Scientist: The target is an SCP2 sterol-binding domain-containing protein from Lichenicola: MSETQEIIEAIKEKSQLLSTLGHRVRIDLKDAGSILIDATEPDVAVTEADEDTEAETIITLSSENMQKLLSGKLNAMWAYTLGQLKIEGSQGVALKLSSLLKD

The starting design is a 78-residue minibinder: RRRRRRRRRRRRRREARLRREREIRALIRRMREALQQFRQQNAGRGLSEEELEEKLEELIRALEERYSDRFEEILREV

Predicted complex (target, then binder):
């Protein structure tokens, strides 16, 4: 299973919490593929995406740092402050998504 | 007259959301200022990358302890 697919599966396990997000977010993994999280409907969709997939907020980071976020070893606010994570669009949406993924 | 109440509610919700975004940006700006001071205080001192990483980890933990609860409270309201 690819690292992108592993990350998608880990995000899907949080689908119930993600329904409170209410936004579309694209995650671009620097060393892998892109992931779309569409939480605009109660049924959250987590799918593979590409750099042309439209989203209000775009988060860019390495797959290694994404795994650290999912396991709670990297704080998203700090990753953003340190430049390990980049955000285009809403900082609040991106940081809320990251917080929901940690739980 | 009754329809004006609906417009006021929409505007208040939008304004509350914008306030939360500003609070998040202000918190992040404070954390970036702390990192900039860290870089200035350690610039040109010839520290190894390992020494800098240890000092940075200590700073991050201190700031997380200080701001973690406030950050989570703000995100709950977003």
């Amino acid at each position: 299973m690819s690292e992108t697919q592993e990350i998608i599966e880990a995000i899907k396990e949080k689908s119930q919490l993600l329904s409170t997000l209410g936004h579309r977010v694209r995650i671009d993994l620097k060393d892998a593929g892109s992931i779309l999280i569409d939480a605009t409907e109660p049924d959250v969709a987590v799918t593979e995406a590409d750099e042309d997939t439209e989203a209000e907020t775009i988060i860019t980071l390495s797959s290694e740092n994404m795994q650290k976020l999912l396991s709670g070893k990297l704080n998203a606010m700090w990753a953003y402050t340190l430049g390990q994570l980049k955000i285009e669009g809403s900082q609040g949406v991106a940081l809320k998504l990251s917080s929901l993924l940690k739980d | 007259r009754r329809r004006r109440r609906r417009r006021r509610r929409r505007r208040r919700r939008r304004e509350a959301r914008l306030r939360r975004e500003r609070e998040i940006r202000a918190l992040i700006r404070r954390m970036r200022e702390a990192l900039q001071q860290f870089r200035q205080q350690n610039a040109g001192r010839g520290l190894s990358e390992e020494e800098l990483e240890e000092k940075l980890e200590e700073l991050i933990r201190a700031l997380e302890e200080r701001y973690s609860d406030r950050f989570e409270e703000i995100l709950r309201e977003v």

What does the site offer?

Colleague: The target's helices present Met77, Trp78, Tyr80, Thr81 and Leu82, a largely hydrophobic group, along with Gln91, Gly92, Val93, Leu95, Lys96 and Ser99. Its Ser90 lies in a loop. All structures and binding effects here are computed predictions, not measurements. The starting design, our first baseline, has no reliable placement on the target.

Scientist: Which way does affinity shift with the binder substitutions leucine 27 to valine, methionine 31 to glutamine and arginine 32 to asparagine?

Colleague: Neither way; predicted affinity is about unchanged, so the baseline stays. These first-helix residues do find the target: Val27 rests on its Met77, Gln31 meets Met77 and Trp78 and hydrogen-bonds to Thr81, and Asn32 grazes Thr81. Those contacts bring no evident gain.

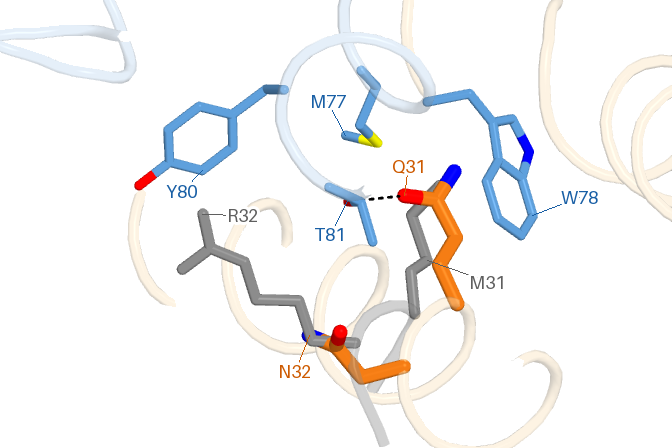
Methionine 31 to glutamine and arginine 32 to asparagine, old side chains gray and new orange, with target Met77, Trp78 and Thr81 in blue. In every panel, a dashed line is a polar contact in that particular model; the discussion ignores those that don't recur across predictions.

Scientist: Is binding up, down or flat after glutamate 21 to leucine and phenylalanine 71 to valine?

Colleague: Down, as modelled. The first helix loses a charge and the second an aromatic ring, but with neither design reliably placed, the cause is unclear.

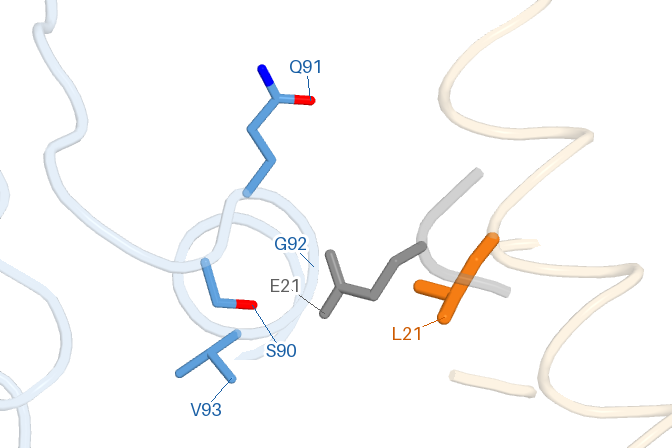
Glutamate 21 to leucine, near target Ser90, Gln91 and Gly92.

Scientist: Are leucine 35 to tyrosine and valine 78 to threonine harmful or helpful?

Colleague: Neither, the prediction suggests. Adding hydroxyl groups to the binder's first helix and tail leaves its position unresolved.

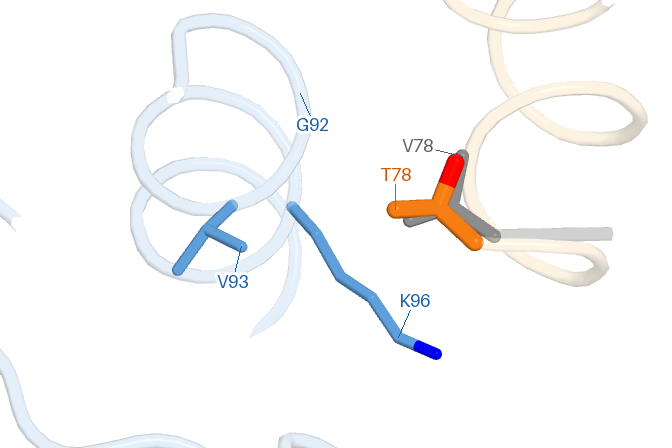
Valine 78 to threonine, with target Gly92, Val93 and Lys96.

Scientist: How does the favourability of binding respond to glutamate 21 to glutamine, glutamate 64 to tyrosine and leucine 75 to phenylalanine?

Colleague: It is predicted to fall. Each helix loses an acid and the second gains aromatic bulk, but there are no dependable contacts to interpret.

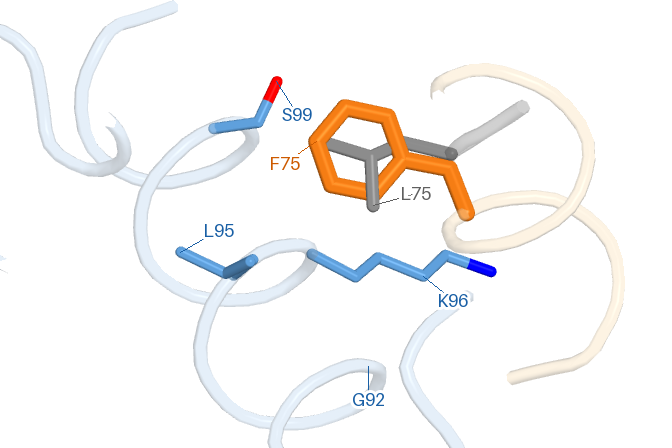
Leucine 75 to phenylalanine, beside target Leu95, Lys96 and Ser99.

Scientist: Where does affinity go with methionine 31 to serine and isoleucine 60 to leucine?

Colleague: Downward, by prediction. A first-helix side chain becomes small and polar, and a second-helix one changes its branching. The placement stays too uncertain to blame either.

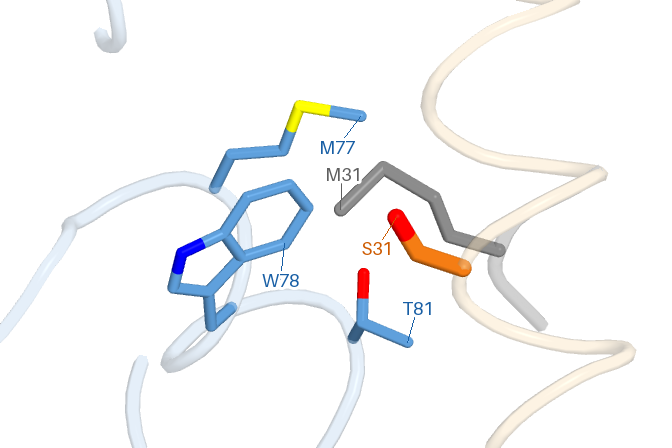
Methionine 31 to serine, with target Met77, Trp78 and Thr81.

Scientist: Up, down or flat for isoleucine 28 to tyrosine, isoleucine 60 to glutamine and arginine 76 to phenylalanine?

Colleague: Computed binding is down. With a new ring on each helix and a polar residue at 60, the binder still finds no convincing fit.

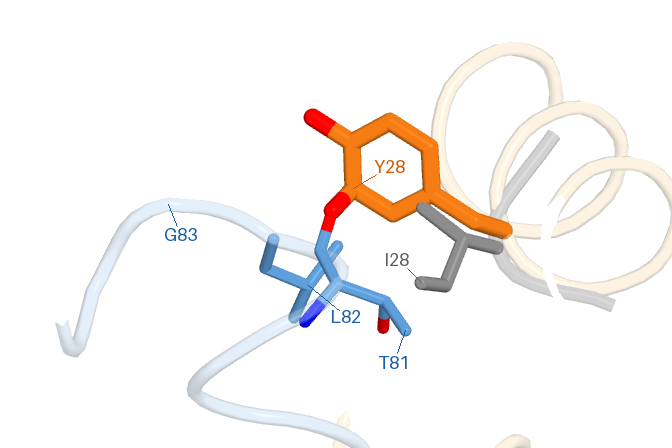
Isoleucine 28 to tyrosine near target Thr81 and Leu82, with the old binder laid onto the new pose.

Scientist: Do leucine 63 to lysine, glutamate 64 to leucine and phenylalanine 71 to tryptophan hurt or help?

Colleague: Apparently neither, as modelled. On the second helix, Trp71 lies against target Met77, Leu64 brushes target Asn75 and Met77, and Lys63 has no lasting partner. The starting design remains the baseline.

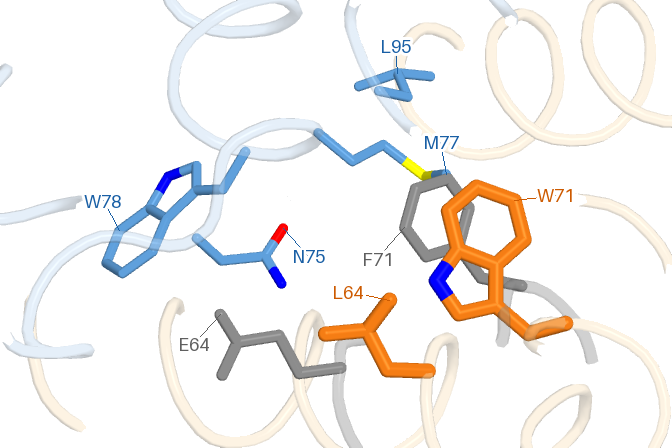
Glutamate 64 to leucine and phenylalanine 71 to tryptophan, with target Asn75, Met77, Trp78 and Leu95.

Scientist: What happens to the favourability of binding with arginine 25 to glutamine, methionine 31 to leucine and leucine 35 to valine?

Colleague: It rises greatly in the prediction, and this variant becomes the baseline. The previously unplaced first helix now sets Leu31 against target Met77 and Trp78, and Val35 against target Leu82, while Gln25 skims target Gln91. Aliphatic side chains plausibly suit that hydrophobic patch by shielding it from water, though no single substitution can take the credit.

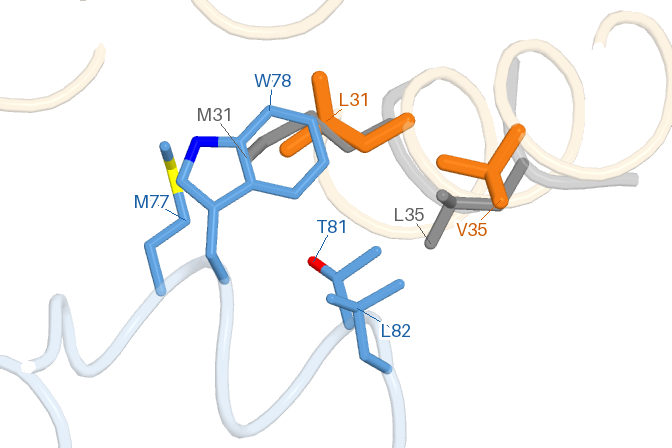
Methionine 31 to leucine and leucine 35 to valine, with target Met77, Trp78 and Leu82.

Scientist: In which direction do arginine 32 to glutamine and glutamate 64 to arginine move affinity?

Colleague: Steeply downward, as computed. In the baseline, binder Arg32 hydrogen-bonds to the backbone of target Tyr80 and Thr81, and binder Glu64 to target Trp78. The variant loses its reliable placement. Glutamine may lack arginine's reach, or arginine may fit poorly at 64.

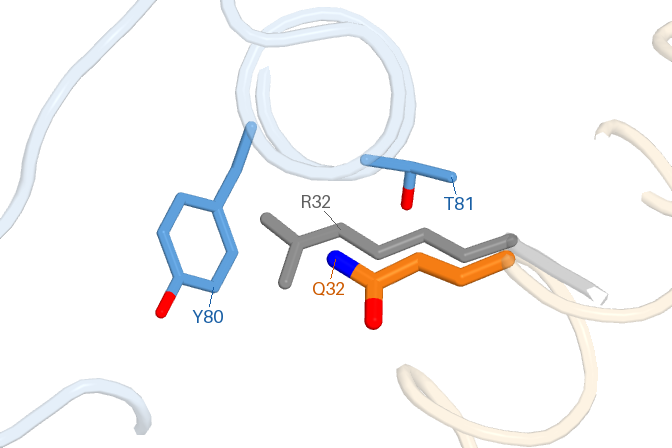
Arginine 32 to glutamine, beside target Tyr80 and Thr81.

Scientist: Is binding up, down or flat with glutamate 64 to aspartate and leucine 75 to proline?

Colleague: Predicted binding is down. The shorter Asp64 loses the hydrogen bond to target Trp78 and only grazes it. Binder Leu75 lies against target Leu95 and Lys96, with a backbone hydrogen bond to the latter, whereas proline keeps no stable contact. It may also distort the second helix.

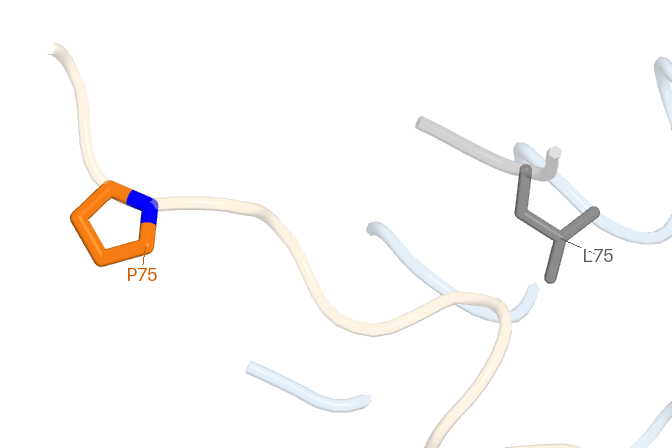
Leucine 75 to proline, with the old binder laid onto the new pose and no target residue close enough to draw.

Scientist: Are isoleucine 60 to lysine and glutamate 64 to asparagine harmful or helpful?

Colleague: Very helpful, the prediction says, and both join the baseline. Like their predecessors, both residues lie against target Trp78, and position 64 still hydrogen-bonds to it. Binder Val35 now reaches that ring too. Lysine's long hydrocarbon stem can cover a ring, and removing a negative charge nearby may help, but such similar contacts do not fully explain so large a gain.

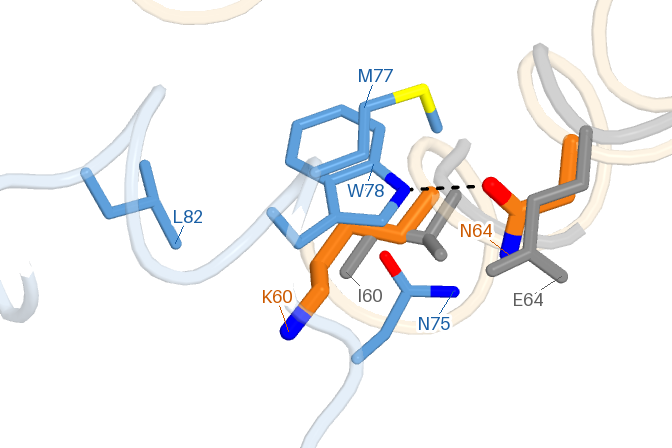
Glutamate 64 to asparagine and isoleucine 60 to lysine, with target Met77, Trp78 and Leu82.

Scientist: How is favourability affected by phenylalanine 71 to methionine, glutamate 77 to alanine and valine 78 to methionine?

Colleague: It is predicted to stay about level, so none is kept. Binder Met71 preserves the contacts with target Met77 and Leu95, suggesting another large hydrophobic residue can serve. Binder position 77 has no regular partner either way. At the tail, Met78 retains target Gly92 but lets go of Val93 and Lys96.

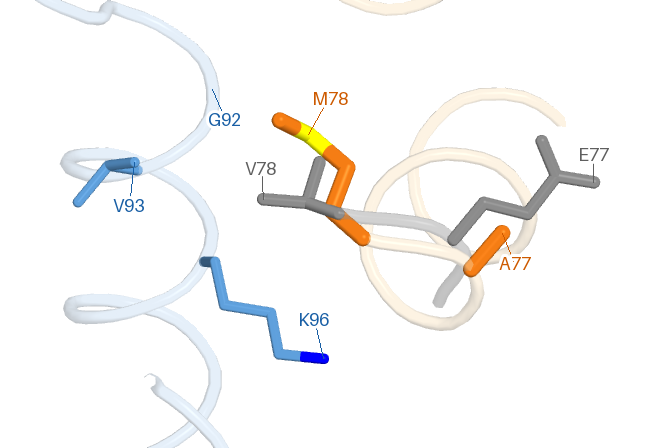
Valine 78 to methionine and glutamate 77 to alanine, with target Gly92, Val93 and Lys96.

Scientist: Which way does affinity move with glutamate 21 to histidine and asparagine 64 to isoleucine?

Colleague: Downward; it is expected to drop. Binder Glu21 hydrogen-bonds to target Ser90 and the backbone of Gln91 and Gly92, while histidine bonds only to Gln91. A carboxylate probably suits that cluster of donors better. However, Ile64 also loses the bond to target Trp78, and binder Arg32 its bond to target Tyr80. New contacts from binder Ile28 and Lys60 apparently do not compensate.

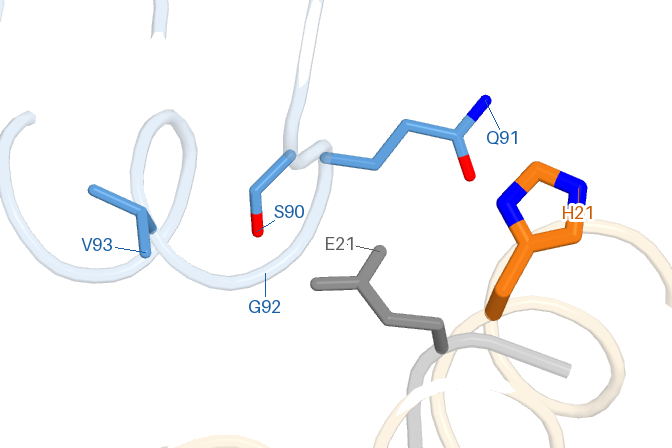
Glutamate 21 to histidine, near target Ser90, Gln91 and Gly92.

Scientist: Up, down or flat after isoleucine 24 to leucine, leucine 63 to threonine and phenylalanine 71 to threonine?

Colleague: Modelled binding is far down. Leu24, on the first helix, sits more fully against target Gln91 and Leu95, and Thr63 still meets target Trp78. But Thr71 loses target Leu95 and scarcely reaches Met77. Binder Glu21 and Arg32 also lose hydrogen bonds to the target backbone, so the smaller, more polar threonines may unsettle the wider interface.

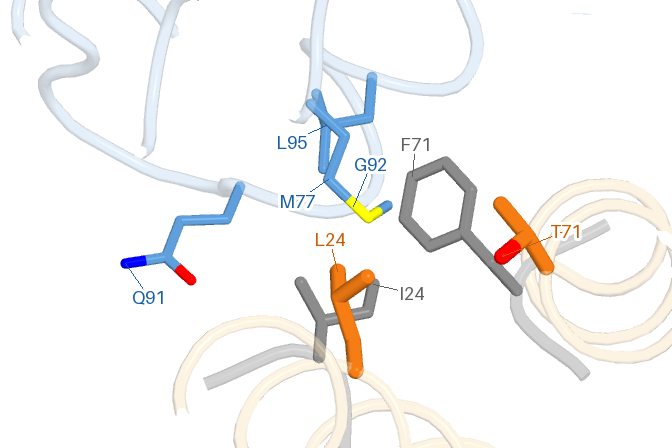
Isoleucine 24 to leucine and phenylalanine 71 to threonine, with target Met77, Gln91 and Leu95.

Scientist: Do glutamate 21 to lysine, leucine 63 to glycine and phenylalanine 71 to isoleucine harm or help?

Colleague: They are predicted to do great harm, leaving no trustworthy placement. Lysine cannot accept glutamate's hydrogen bonds around target Ser90, glycine removes a side chain from target Trp78, and isoleucine offers less surface to target Met77 and Leu95. Any of these could contribute.

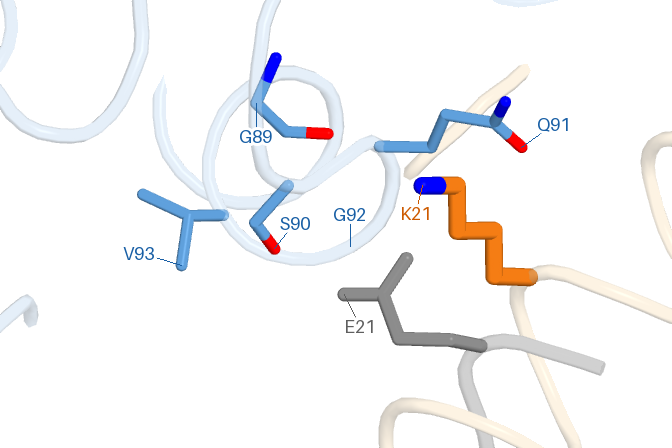
Glutamate 21 to lysine near target Ser90, Gln91 and Gly92, with the variant laid onto the earlier design's pose.

Scientist: How does favourability change with isoleucine 24 to serine, glutamine 25 to leucine and asparagine 64 to isoleucine?

Colleague: It falls sharply in the prediction. In the baseline, Ile24 touches the target only lightly, Gln25 rests on target Gln91, and Asn64 bonds to target Trp78. Isoleucine's side chain cannot make that bond, but the variant's position is too uncertain to identify a cause.

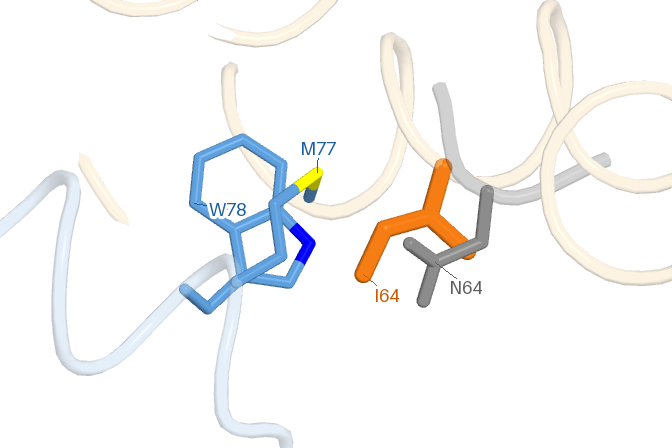
Asparagine 64 to isoleucine, beside target Met77 and Trp78.

Scientist: Where do leucine 47 to lysine and valine 78 to methionine take affinity?

Colleague: In neither direction, as computed. Binder position 47 is in a loop and has no persistent target contact with either side chain. Binder Met78 again keeps only target Gly92, suggesting valine's other contacts matter little.

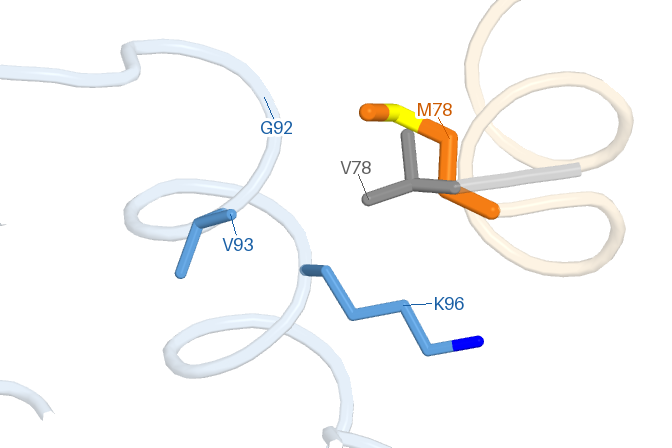
Valine 78 to methionine, with target Gly92, Val93 and Lys96.

Scientist: Is binding up, down or flat after leucine 31 to methionine and arginine 32 to glutamate?

Colleague: Far down, by prediction. Met31 keeps target Met77 and Trp78 but loses Thr81. Glu32 still touches target Thr81 but forfeits the backbone hydrogen bonds to it and Tyr80. Backbone carbonyls need a donor, which arginine supplies and glutamate does not. That is a plausible cause, though methionine may share the blame.

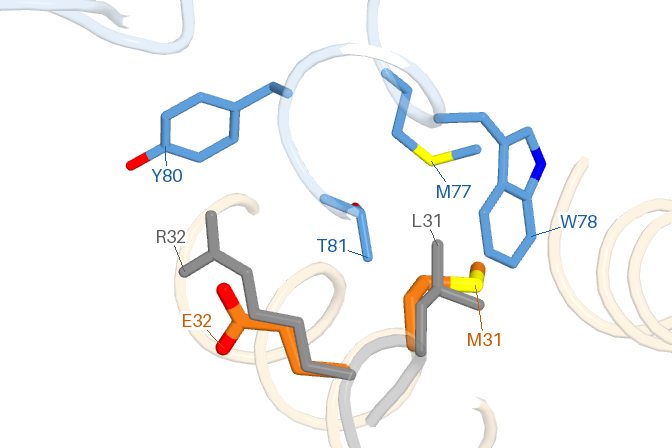
Leucine 31 to methionine and arginine 32 to glutamate, with target Met77, Trp78, Tyr80 and Thr81.

Scientist: Are glutamine 25 to tyrosine and asparagine 64 to histidine harmful or helpful?

Colleague: Neither, the prediction suggests, so the baseline stands. Tyr25 only brushes target Gln91, His64 grazes target Trp78 without a hydrogen bond, and binder Val35 leaves that ring. Meanwhile, binder Glu21 and Ile24 gain contacts with target Gln91, which may offset the losses.

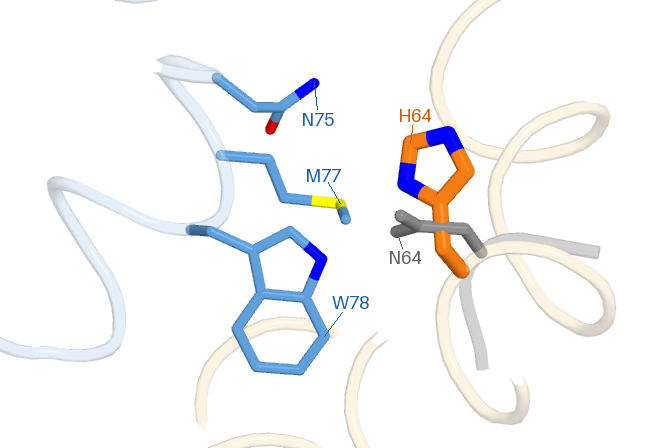
Asparagine 64 to histidine, with target Asn75, Met77 and Trp78.

Scientist: Which design is best overall?

Colleague: The one combining arginine 25 to glutamine, methionine 31 to leucine, leucine 35 to valine, isoleucine 60 to lysine and glutamate 64 to asparagine. It is predicted to bind far better than the start, with a confidently modelled interface: RRRRRRRRRRRRRREARLRREREIQALIRRLREAVQQFRQQNAGRGLSEEELEEKLEELKRALNERYSDRFEEILREV

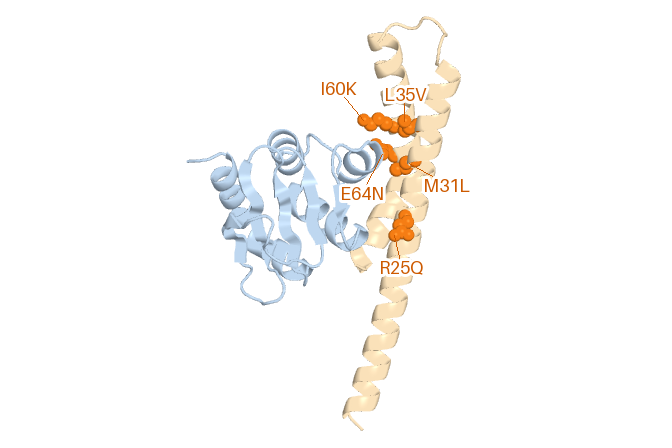
The whole final complex, target pale blue and binder pale orange, with side chains that differ from the start as orange spheres.

Scientist: What does this target want from a binder?

Colleague: The predictions favor nonpolar cover around target Met77, Trp78 and Leu82, supplied by binder Leu31, Val35, Leu63 and probably the stem of Lys60, with Ile28 against target Tyr80. Neutral, polar Asn64 suits target Trp78, though its hydrogen bond appears dispensable in the histidine variant. Target Leu95 calls for sizeable hydrophobic partners: phenylalanine or methionine at binder position 71, and leucine at 75.

They also favor two polar anchors: an acceptor, binder Glu21, at target Ser90 through Gly92, and a long donor, binder Arg32, at the backbone of target Tyr80 and Thr81. Binder positions 47, 77 and 78 look tolerant.

Because the substitutions come in groups, the warnings are inferences. The predictions lean against replacing either anchor, shrinking binder residues 63 or 71 to small side chains, putting proline at 75, or using isoleucine, aspartate or arginine at 64.